Scientist: The target is a DUF4222 domain-containing protein from Enterobacteriaceae: MFSLVQRGQLYADDNGWPVIIYDCDARRVVCRRENGRLRPVSIGEFNGRFERLEHDEYRQIKAEMAQEENIKNLRALRGRSG

The starting design is an antibody Fv, numbered sequentially along each chain: VH: QVQLQESGPGLVKPSETLSLTCTVSGFSVGNYILHWVRQAPGKGLEWLGVIDYSGNTNYNTPFTSRLTISVDTSKNQFSLKLSSVTAADTAVYYCARQKVRTFPHWGQGTLVTVSS VL: EIVLTQSPDFQSVTPKEKVTITCRASQSVLIWIHWYQQKPDQSPKLLIKHTYILLSGIPSRFSGSGSGTDFTLTINSLEAEDAATYYCQQNRESPFTFGQGTKLEIK

In silico complex, binder last:
Amino acid sequence: MFSLVQRGQLYADDNGWPVIIYDCDARRVVCRRENGRLRPVSIGEFNGRFERLEHDEYRQIKAEMAQEENIKNLRALRGRSG
Amino acid sequence: QVQLQESGPGLVKPSETLSLTCTVSGFSVGNYILHWVRQAPGKGLEWLGVIDYSGNTNYNTPFTSRLTISVDTSKNQFSLKLSSVTAADTAVYYCARQKVRTFPHWGQGTLVTVSS
Amino acid sequence: EIVLTQSPDFQSVTPKEKVTITCRASQSVLIWIHWYQQKPDQSPKLLIKHTYILLSGIPSRFSGSGSGTDFTLTINSLEAEDAATYYCQQNRESPFTFGQGTKLEIK
């Protein structure tokens, strides 16, 4: 249960993408993605789809998701048959 | 307070459609990724499929022609239909809620027997 | 499809001994291996997520390790209540798969 959300806290969404809490208020939480993009999320969606991470866990997930993204980019450069 | 509960007939005849409903409380089905998993007697766990909060589904390969997962947000339920069942479909069926690529919340399971 | 192969299939263990269960993936699953405990007539219970993170309320005698394709669940000092079947699961890619299970019994 996420009873206290504060700027700088480390989270992951349901698919494992890491985010950092950029801002929050009574209506929404603003999450910063790996690529620096900011995405506002309603409190209900945030509570249902995000989970707080420990610092070491965040670092490992971040590294592994970046590796997944690099693999996808390499496939896209090779074309459809890659 | 998060709860999932499977319901449906315990006995289904061969060639008919197995139909189950998962009723949830403590959360809205529209906000979560939801799964069905089954376990034949004495056997291991078998993932059947998933429905996400946009209604997109993905089914395990052997079930793609027979399985339908759907959601009813007004009733806070999601459902499984498996057509053309045989004795091989006898199993305990579980609904489960995903969080960060894991299944921390499961229903209690319901046994469905396929028999004449 | 990523196949998960657990070892051993079955083990009879004396209380207070260390138990090691392995899970090998047919291709890399990165960190996305999770461990479940299932006792008779019960639903699976998530013990360890993301390879090594214990869920709240899980005794510290349980631990997880590994990466890529080779993963291990360890029970440091087996208690009688740990008699159960243990499953690893991957969520790197669909179809999501479970290992065949490892049944632990008390001698």
């Amino acid at each position: 249960m996420f009873s206290l959300v504060q700027r700088g806290q480390l989270y992951a969404d349901d698919n494992g993408w890491p985010v950092i809490i950029y801002d929050c208020d009574a209506r929404r939480v603003v999450c910063r993605r790996e690529n620096g993009r900011l995405r506002p999320v309603s409190i209900g969606e945030f509570n249902g789809r995000f989970e707080r991470l420990e610092h070491d866990e965040y670092r490992q997930i971040k590294a592994e998701m970046a590796q997944e993204e690099n693999i996808k980019n390499l496939r896209a450069l090779r074309g459809r048959s890659g | 307070q998060v709860q999932l509960q499977e319901s449906g007939p315990g006995l289904v005849k061969p060639s008919e459609t197995l139909s189950l409903t998962c009723t949830v409380s403590g959360f809205s089905v529209g906000n979560y990724i939801l799964h069905w998993v089954r376990q034949a007697p004495g056997k291991g766990l078998e993932w059947l499929g998933v429905i996400d909060y946009s209604g997109n589904t993905n089914y395990n390969t052997p079930f793609t022609s027979r399985l339908t997962i759907s959601v009813d947000t007004s009733k806070n339920q999601f459902s499984l239909k498996l057509s053309s069942v045989t004795a091989a479909d006898t199993a305990v069926y579980y609904c489960a809620r995903q969080k960060v690529r894991t299944f921390p919340h499961w229903g209690q399971g319901t046994l469905v027997t396929v028999s004449s | 499809e990523i196949v998960l192969t657990q070892s051993p299939d079955f083990q009879s263990v004396t209380p207070k001994e260390k138990v090691t269960i392995t899970c090998r993936a047919s291709q890399s699953v990165l960190i996305w291996i999770h461990w479940y405990q299932q006792k008779p007539d019960q639903s699976p219970k998530l013990l360890i997520k993301h390879t090594y993170i214990l869920l709240s309320g899980i005794p510290s005698r349980f631990s997880g390790s590994g990466s890529g394709t080779d993963f291990t669940l360890t029970i440091n000092s087996l208690e009688a209540e740990d008699a159960a079947t243990y499953y690893c699961q991957q969520n790197r890619e669909s179809p999501f798969t479970f290992g065949q299970g490892t049944k632990l019994e008390i001698k």

How does it sit on the target?

Colleague: It has no reliably placed binding mode. All structures and outcomes here are computed predictions, plausible but untested by experiment.

Scientist: What does VH Arg101Ser do?

Colleague: Predicted affinity falls. This CDR-H3 position trades a long, positive side chain for a small, neutral one, but neither design docks clearly enough to show why that matters. The start remains our template, the best design so far.

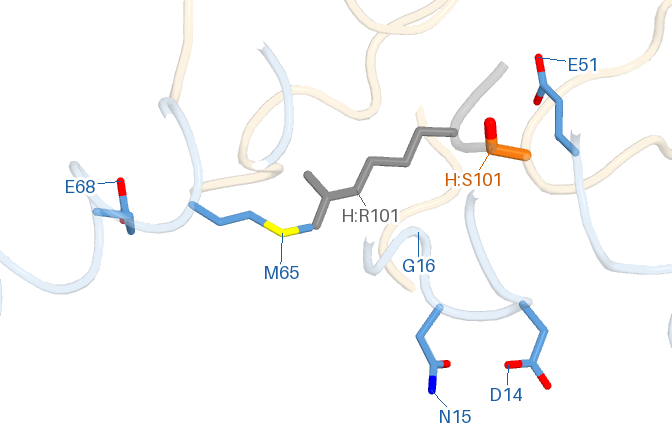
VH Arg101Ser is shown with the old side chain gray, the new one orange, and target residues including Asp14, Asn15 and Glu68 blue. In every panel, a dashed line is a polar contact in that particular model; the text goes by what most predictions agree on, which may be fewer bonds.

Scientist: And VH Arg101Ser together with VL Leu30Ile?

Colleague: The pair gives a predicted loss. The added CDR-L1 edit only moves a branch in a hydrophobic side chain, and the placement stays too uncertain to interpret.

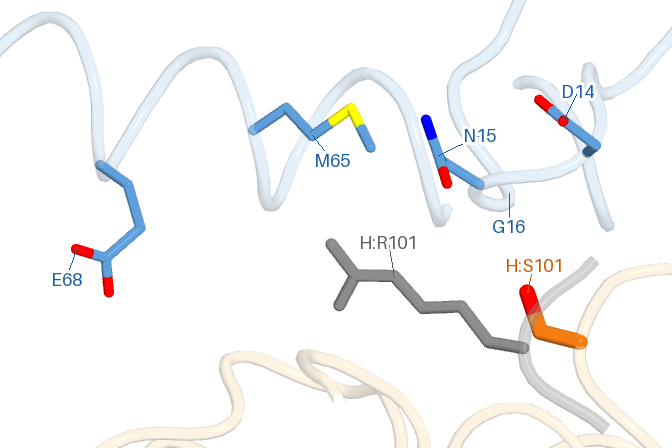
VH Arg101Ser appears with target Asp14, Asn15, Met65 and Glu68.

Scientist: What about VH Lys99Tyr with VL Trp32Ile?

Colleague: That is a poorer predicted binder. CDR-H3 loses a charge and CDR-L1 a broad ring, with no dependable contacts to tell their effects apart.

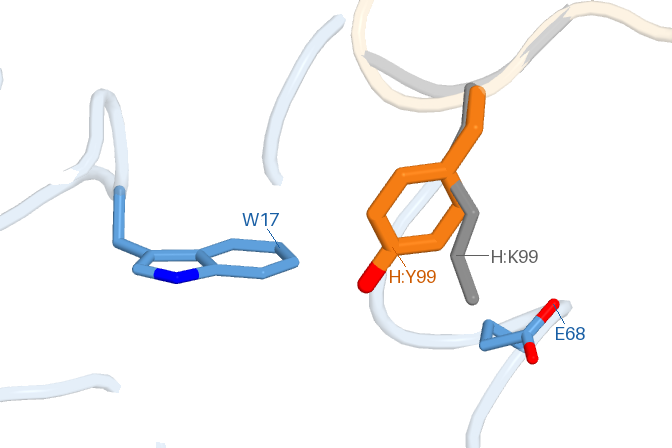
VH Lys99Tyr is drawn near target Trp17 and Glu68, with the old binder laid onto the new pose.

Scientist: How does VL Ile31Leu plus VL Lys49Glu fare?

Colleague: The predicted effect is negative. One edit reshapes a CDR-L1 side chain and the other reverses a framework charge. The docking is still unresolved, so the cause is unclear.

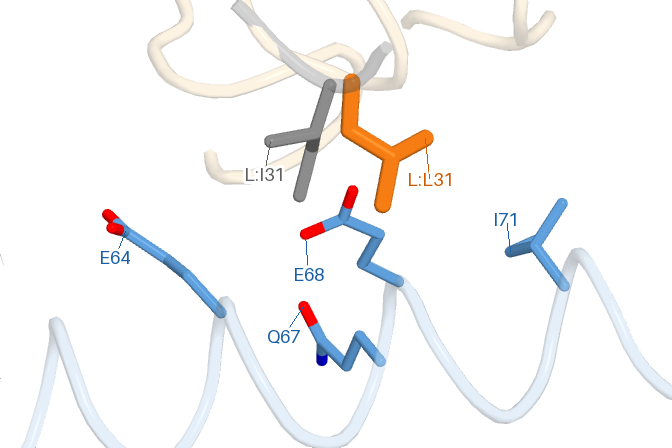
VL Ile31Leu is shown by target Glu64, Gln67, Glu68 and Ile71, with the old binder superimposed on the new pose.

Scientist: What happens with VH Pro104Arg and VL Ile31Gly?

Colleague: Predicted affinity rises sharply. The Fv now takes a defined position: VH Arg104 in CDR-H3 forms a salt bridge with target Glu51, and the backbone of VL Gly31 hydrogen-bonds to target Glu64. Arginine supplies a charge that proline lacks, and glycine may let CDR-L1 approach the target helix, though neither edit can be credited alone. Both enter the template.

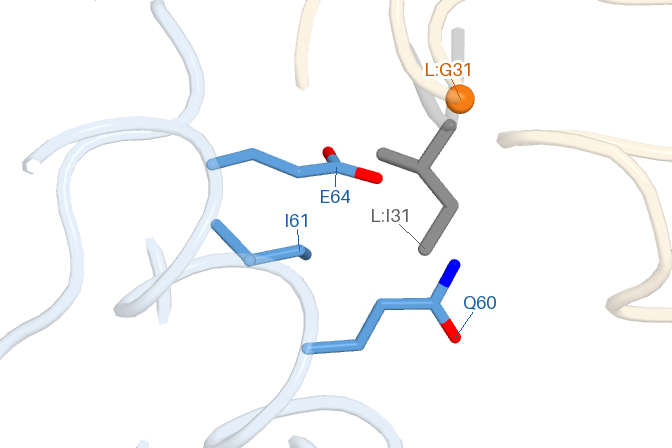
VL Ile31Gly appears beside target Gln60, Ile61 and Glu64.

Scientist: On that template, what does VH Gly30Ser do?

Colleague: It brings a predicted loss. Neither residue at this CDR-H1 position holds a lasting contact with the target. Elsewhere, VH Ile33 stops resting against target Asp14, and VH Arg97 loses its hydrogen bond to the backbone of target Gly48, so the effect may be indirect, through loop shape.

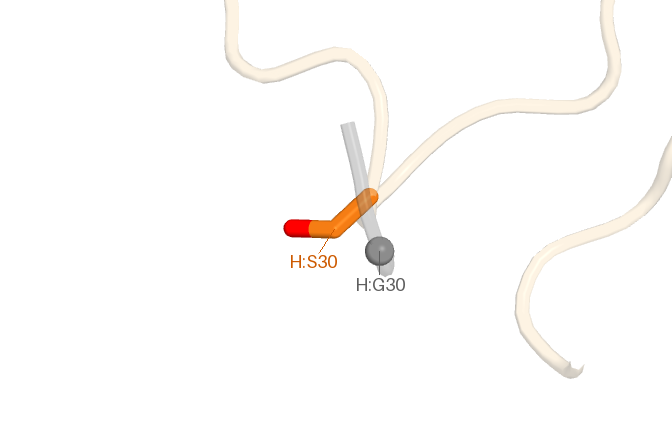
VH Gly30Ser is shown with no target residue near enough to draw.

Scientist: And VL His50Trp with VL Ile53Val?

Colleague: Predicted affinity falls steeply. In the template's CDR-L2, His50 lies against target Gln60 and Ile61 and hydrogen-bonds to target Glu64, while VL Ile53 touches target Glu57. The variant has no settled placement. Tryptophan may crowd the helix, or valine may reach too little of it.

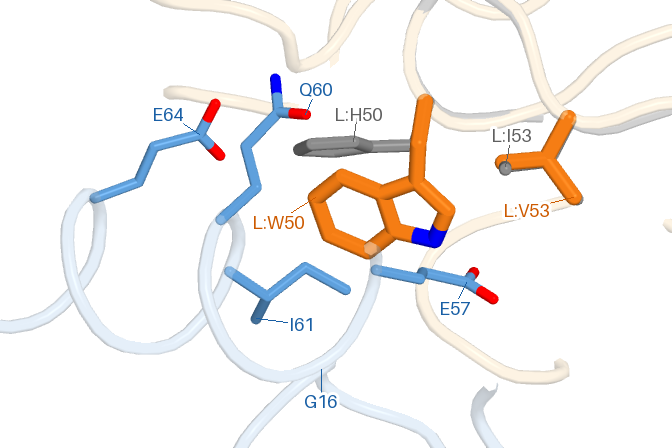
VL His50Trp and Ile53Val are laid onto the earlier pose, near target Glu57, Gln60, Ile61 and Glu64.

Scientist: What comes of VH Ile33Arg?

Colleague: A large predicted loss. VH Ile33 in CDR-H1 sits against target Asp14. Arginine might seem a natural partner for that acid, but the complex loses its defined arrangement, perhaps because the longer side chain lacks room.

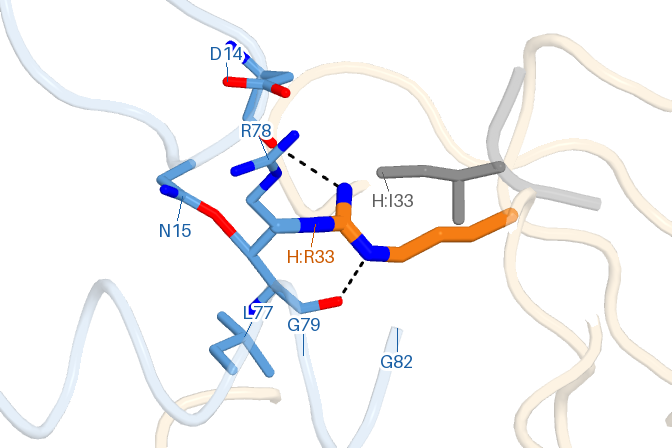
VH Ile33Arg appears with target residues including Asp14, Asn15, Leu77 and Arg78.

Scientist: How does VH Lys99Tyr do by itself?

Colleague: It makes a much poorer predicted binder. The lysine only grazes target Asp14 and the stretch from Asn47 to Glu51, yet with tyrosine the docking becomes uncertain. Such light contacts don't readily explain so large a change.

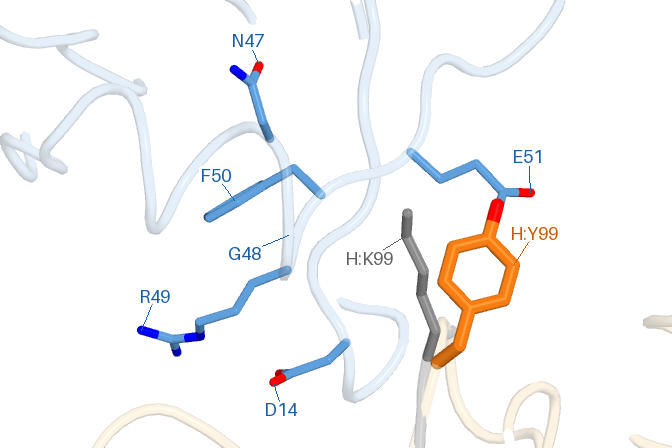
VH Lys99Tyr is overlaid on the earlier pose, beside target Asp14 and Asn47 through Glu51.

Scientist: What about VL Ile53Phe?

Colleague: That gives a large predicted gain. Isoleucine touches only target Glu57, whereas phenylalanine spans target Asp56 and Glu57, plausibly covering their carbon portions with its ring. The VH contacts shift too: Phe27 meets target Asn47 and Gly48, and the VH Gly30 backbone hydrogen-bonds to target Arg49. Meanwhile, VH Tyr32 leaves target Gly48 and Arg49, and VH Tyr53 loses its hydrogen bond to that arginine. This variant becomes the template.

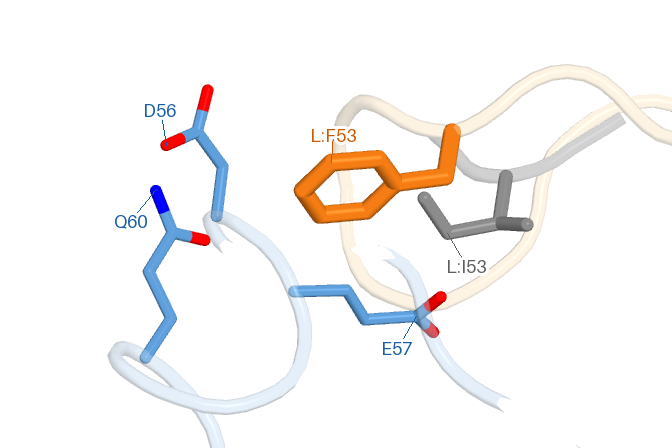
VL Ile53Phe is shown with target Asp56, Glu57 and Gln60.

Scientist: The next round pairs VH Phe27Leu with VH Lys99Phe. What happens?

Colleague: The predicted effect is strongly negative. In this template, VH Lys99 forms a salt bridge with target Asp14 and a hydrogen bond to the backbone of target Gly48. Phenylalanine's ring can make neither, and instead lies against target Arg49, Phe50 and Glu51. VH Leu27 keeps contact with target Gly48 but not Asn47. Packing is also lost between VH Asn31 and target Gly48 and Arg49, and between VH Val100 and target Ala12. Either edit could contribute.

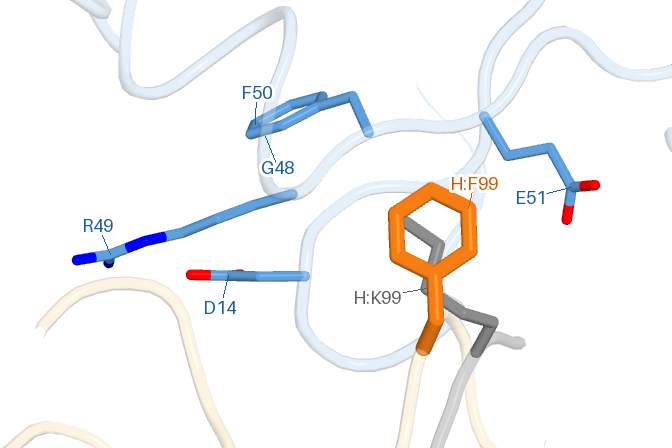
VH Lys99Phe appears among target Asp14, Gly48, Arg49, Phe50 and Glu51.

Scientist: And VL Leu30Tyr?

Colleague: Predicted affinity falls a long way. Both side chains touch target Glu64, Gln67 and Glu68, so the cause may lie elsewhere. VH Phe27 loses its packing and VH Gly30 its backbone hydrogen bond. New contacts, from the VH Asn31 backbone to target Arg49 and from VH Arg101 to target Met65, apparently fail to compensate.

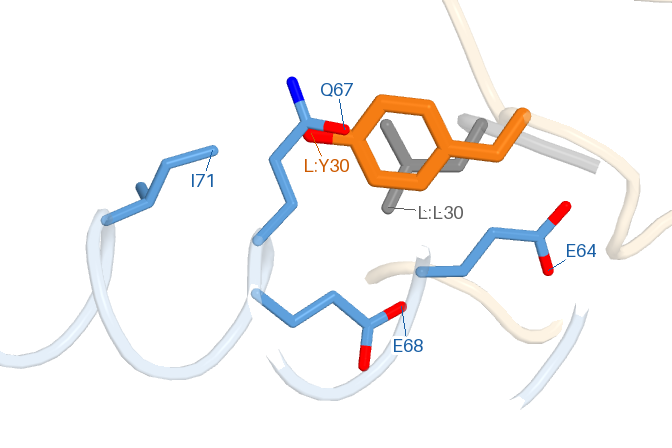
VL Leu30Tyr is drawn beside target Glu64, Gln67, Glu68 and Ile71.

Scientist: What do VH Arg104Glu and VL Phe53Tyr do together?

Colleague: They cause a large predicted loss, and the Fv no longer settles in one place. Glutamate would put a negative charge where arginine pairs with target Glu51, while tyrosine adds a hydroxyl to the ring against target Asp56 and Glu57. Repulsion is a reasonable explanation, but this round doesn't isolate it.

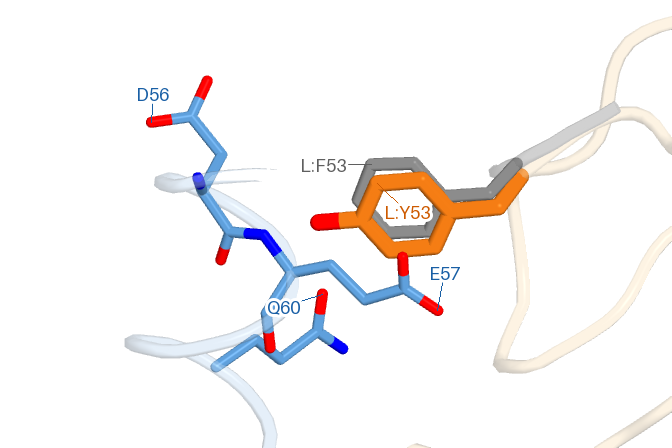
VL Phe53Tyr appears with target Asp56, Glu57 and Gln60.

Scientist: How about VH Lys99Asn?

Colleague: It is a far poorer predicted binder, with no clear docking. Asparagine is neutral, so it cannot keep the salt bridge to target Asp14, and it may be too short to reach target Gly48. Taken with the aromatic replacements, this suggests the position needs both length and positive charge.

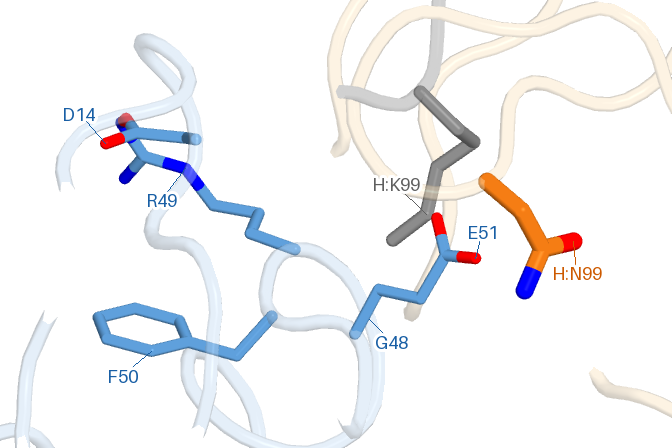
VH Lys99Asn is shown near target Asp14 and Gly48 through Glu51.

Scientist: And VH Gly30Ser with VL His50Ile?

Colleague: Predicted affinity rises, and both edits are kept. VH Ser30 retains glycine's backbone hydrogen bond to target Arg49. VL Ile50 gives up histidine's contacts with target Gln60 and Glu64 but stays against target Ile61, a hydrophobic match. VL Trp32 moves from target Ile61 to Glu64 and Met65, and VL Leu30 leaves target Glu64. Serine alone is unfavorable on an earlier template, which hints that isoleucine helps, but the backgrounds differ and the credit stays with the pair.

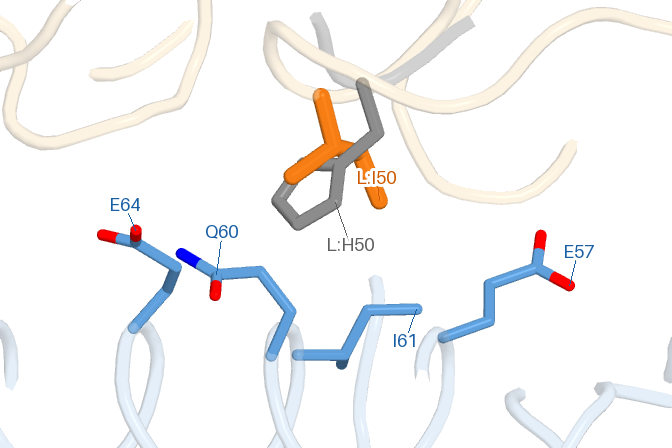
VL His50Ile appears beside target Glu57, Gln60, Ile61 and Glu64.

Scientist: Which design comes out best overall?

Colleague: The one carrying VH Gly30Ser and Pro104Arg with VL Ile31Gly, His50Ile and Ile53Phe. It has a confidently modelled interface and is a far better predicted binder than the start: VH: QVQLQESGPGLVKPSETLSLTCTVSGFSVSNYILHWVRQAPGKGLEWLGVIDYSGNTNYNTPFTSRLTISVDTSKNQFSLKLSSVTAADTAVYYCARQKVRTFRHWGQGTLVTVSS VL: EIVLTQSPDFQSVTPKEKVTITCRASQSVLGWIHWYQQKPDQSPKLLIKITYFLLSGIPSRFSGSGSGTDFTLTINSLEAEDAATYYCQQNRESPFTFGQGTKLEIK

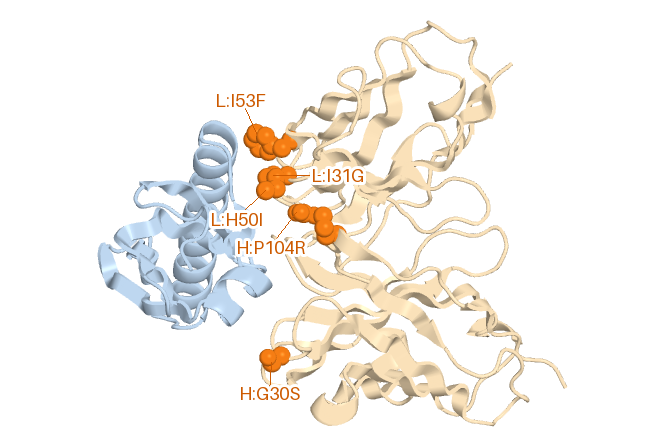
The whole final complex is shown with the target pale blue, the binder pale orange, and side chains that differ from the start as orange spheres.

Scientist: So what does this target want from a binder?

Colleague: The predictions favor positive side chains placed precisely against its acids: VH Lys99 at target Asp14, VH Arg101 at target Glu68, VH Arg104 at target Glu51, and VL Lys49 at target Glu51 and Glu57. Backbone hydrogen bonds also tie CDR-H3 to target Asp14, and the small VL Gly31 to target Glu64.

Around those links, they favor rings at VH Phe27, VL Trp32 and VL Phe53, and aliphatic side chains at VL Leu30 and Ile50, all resting on helical parts of the target. They disfavor neutral replacements for VH Lys99 or Arg101, arginine at VH 33 and tyrosine at VL 30. Acids at VH 104 or VL 49 and tryptophan at VL 50 also look worth avoiding, though that evidence comes only from paired edits.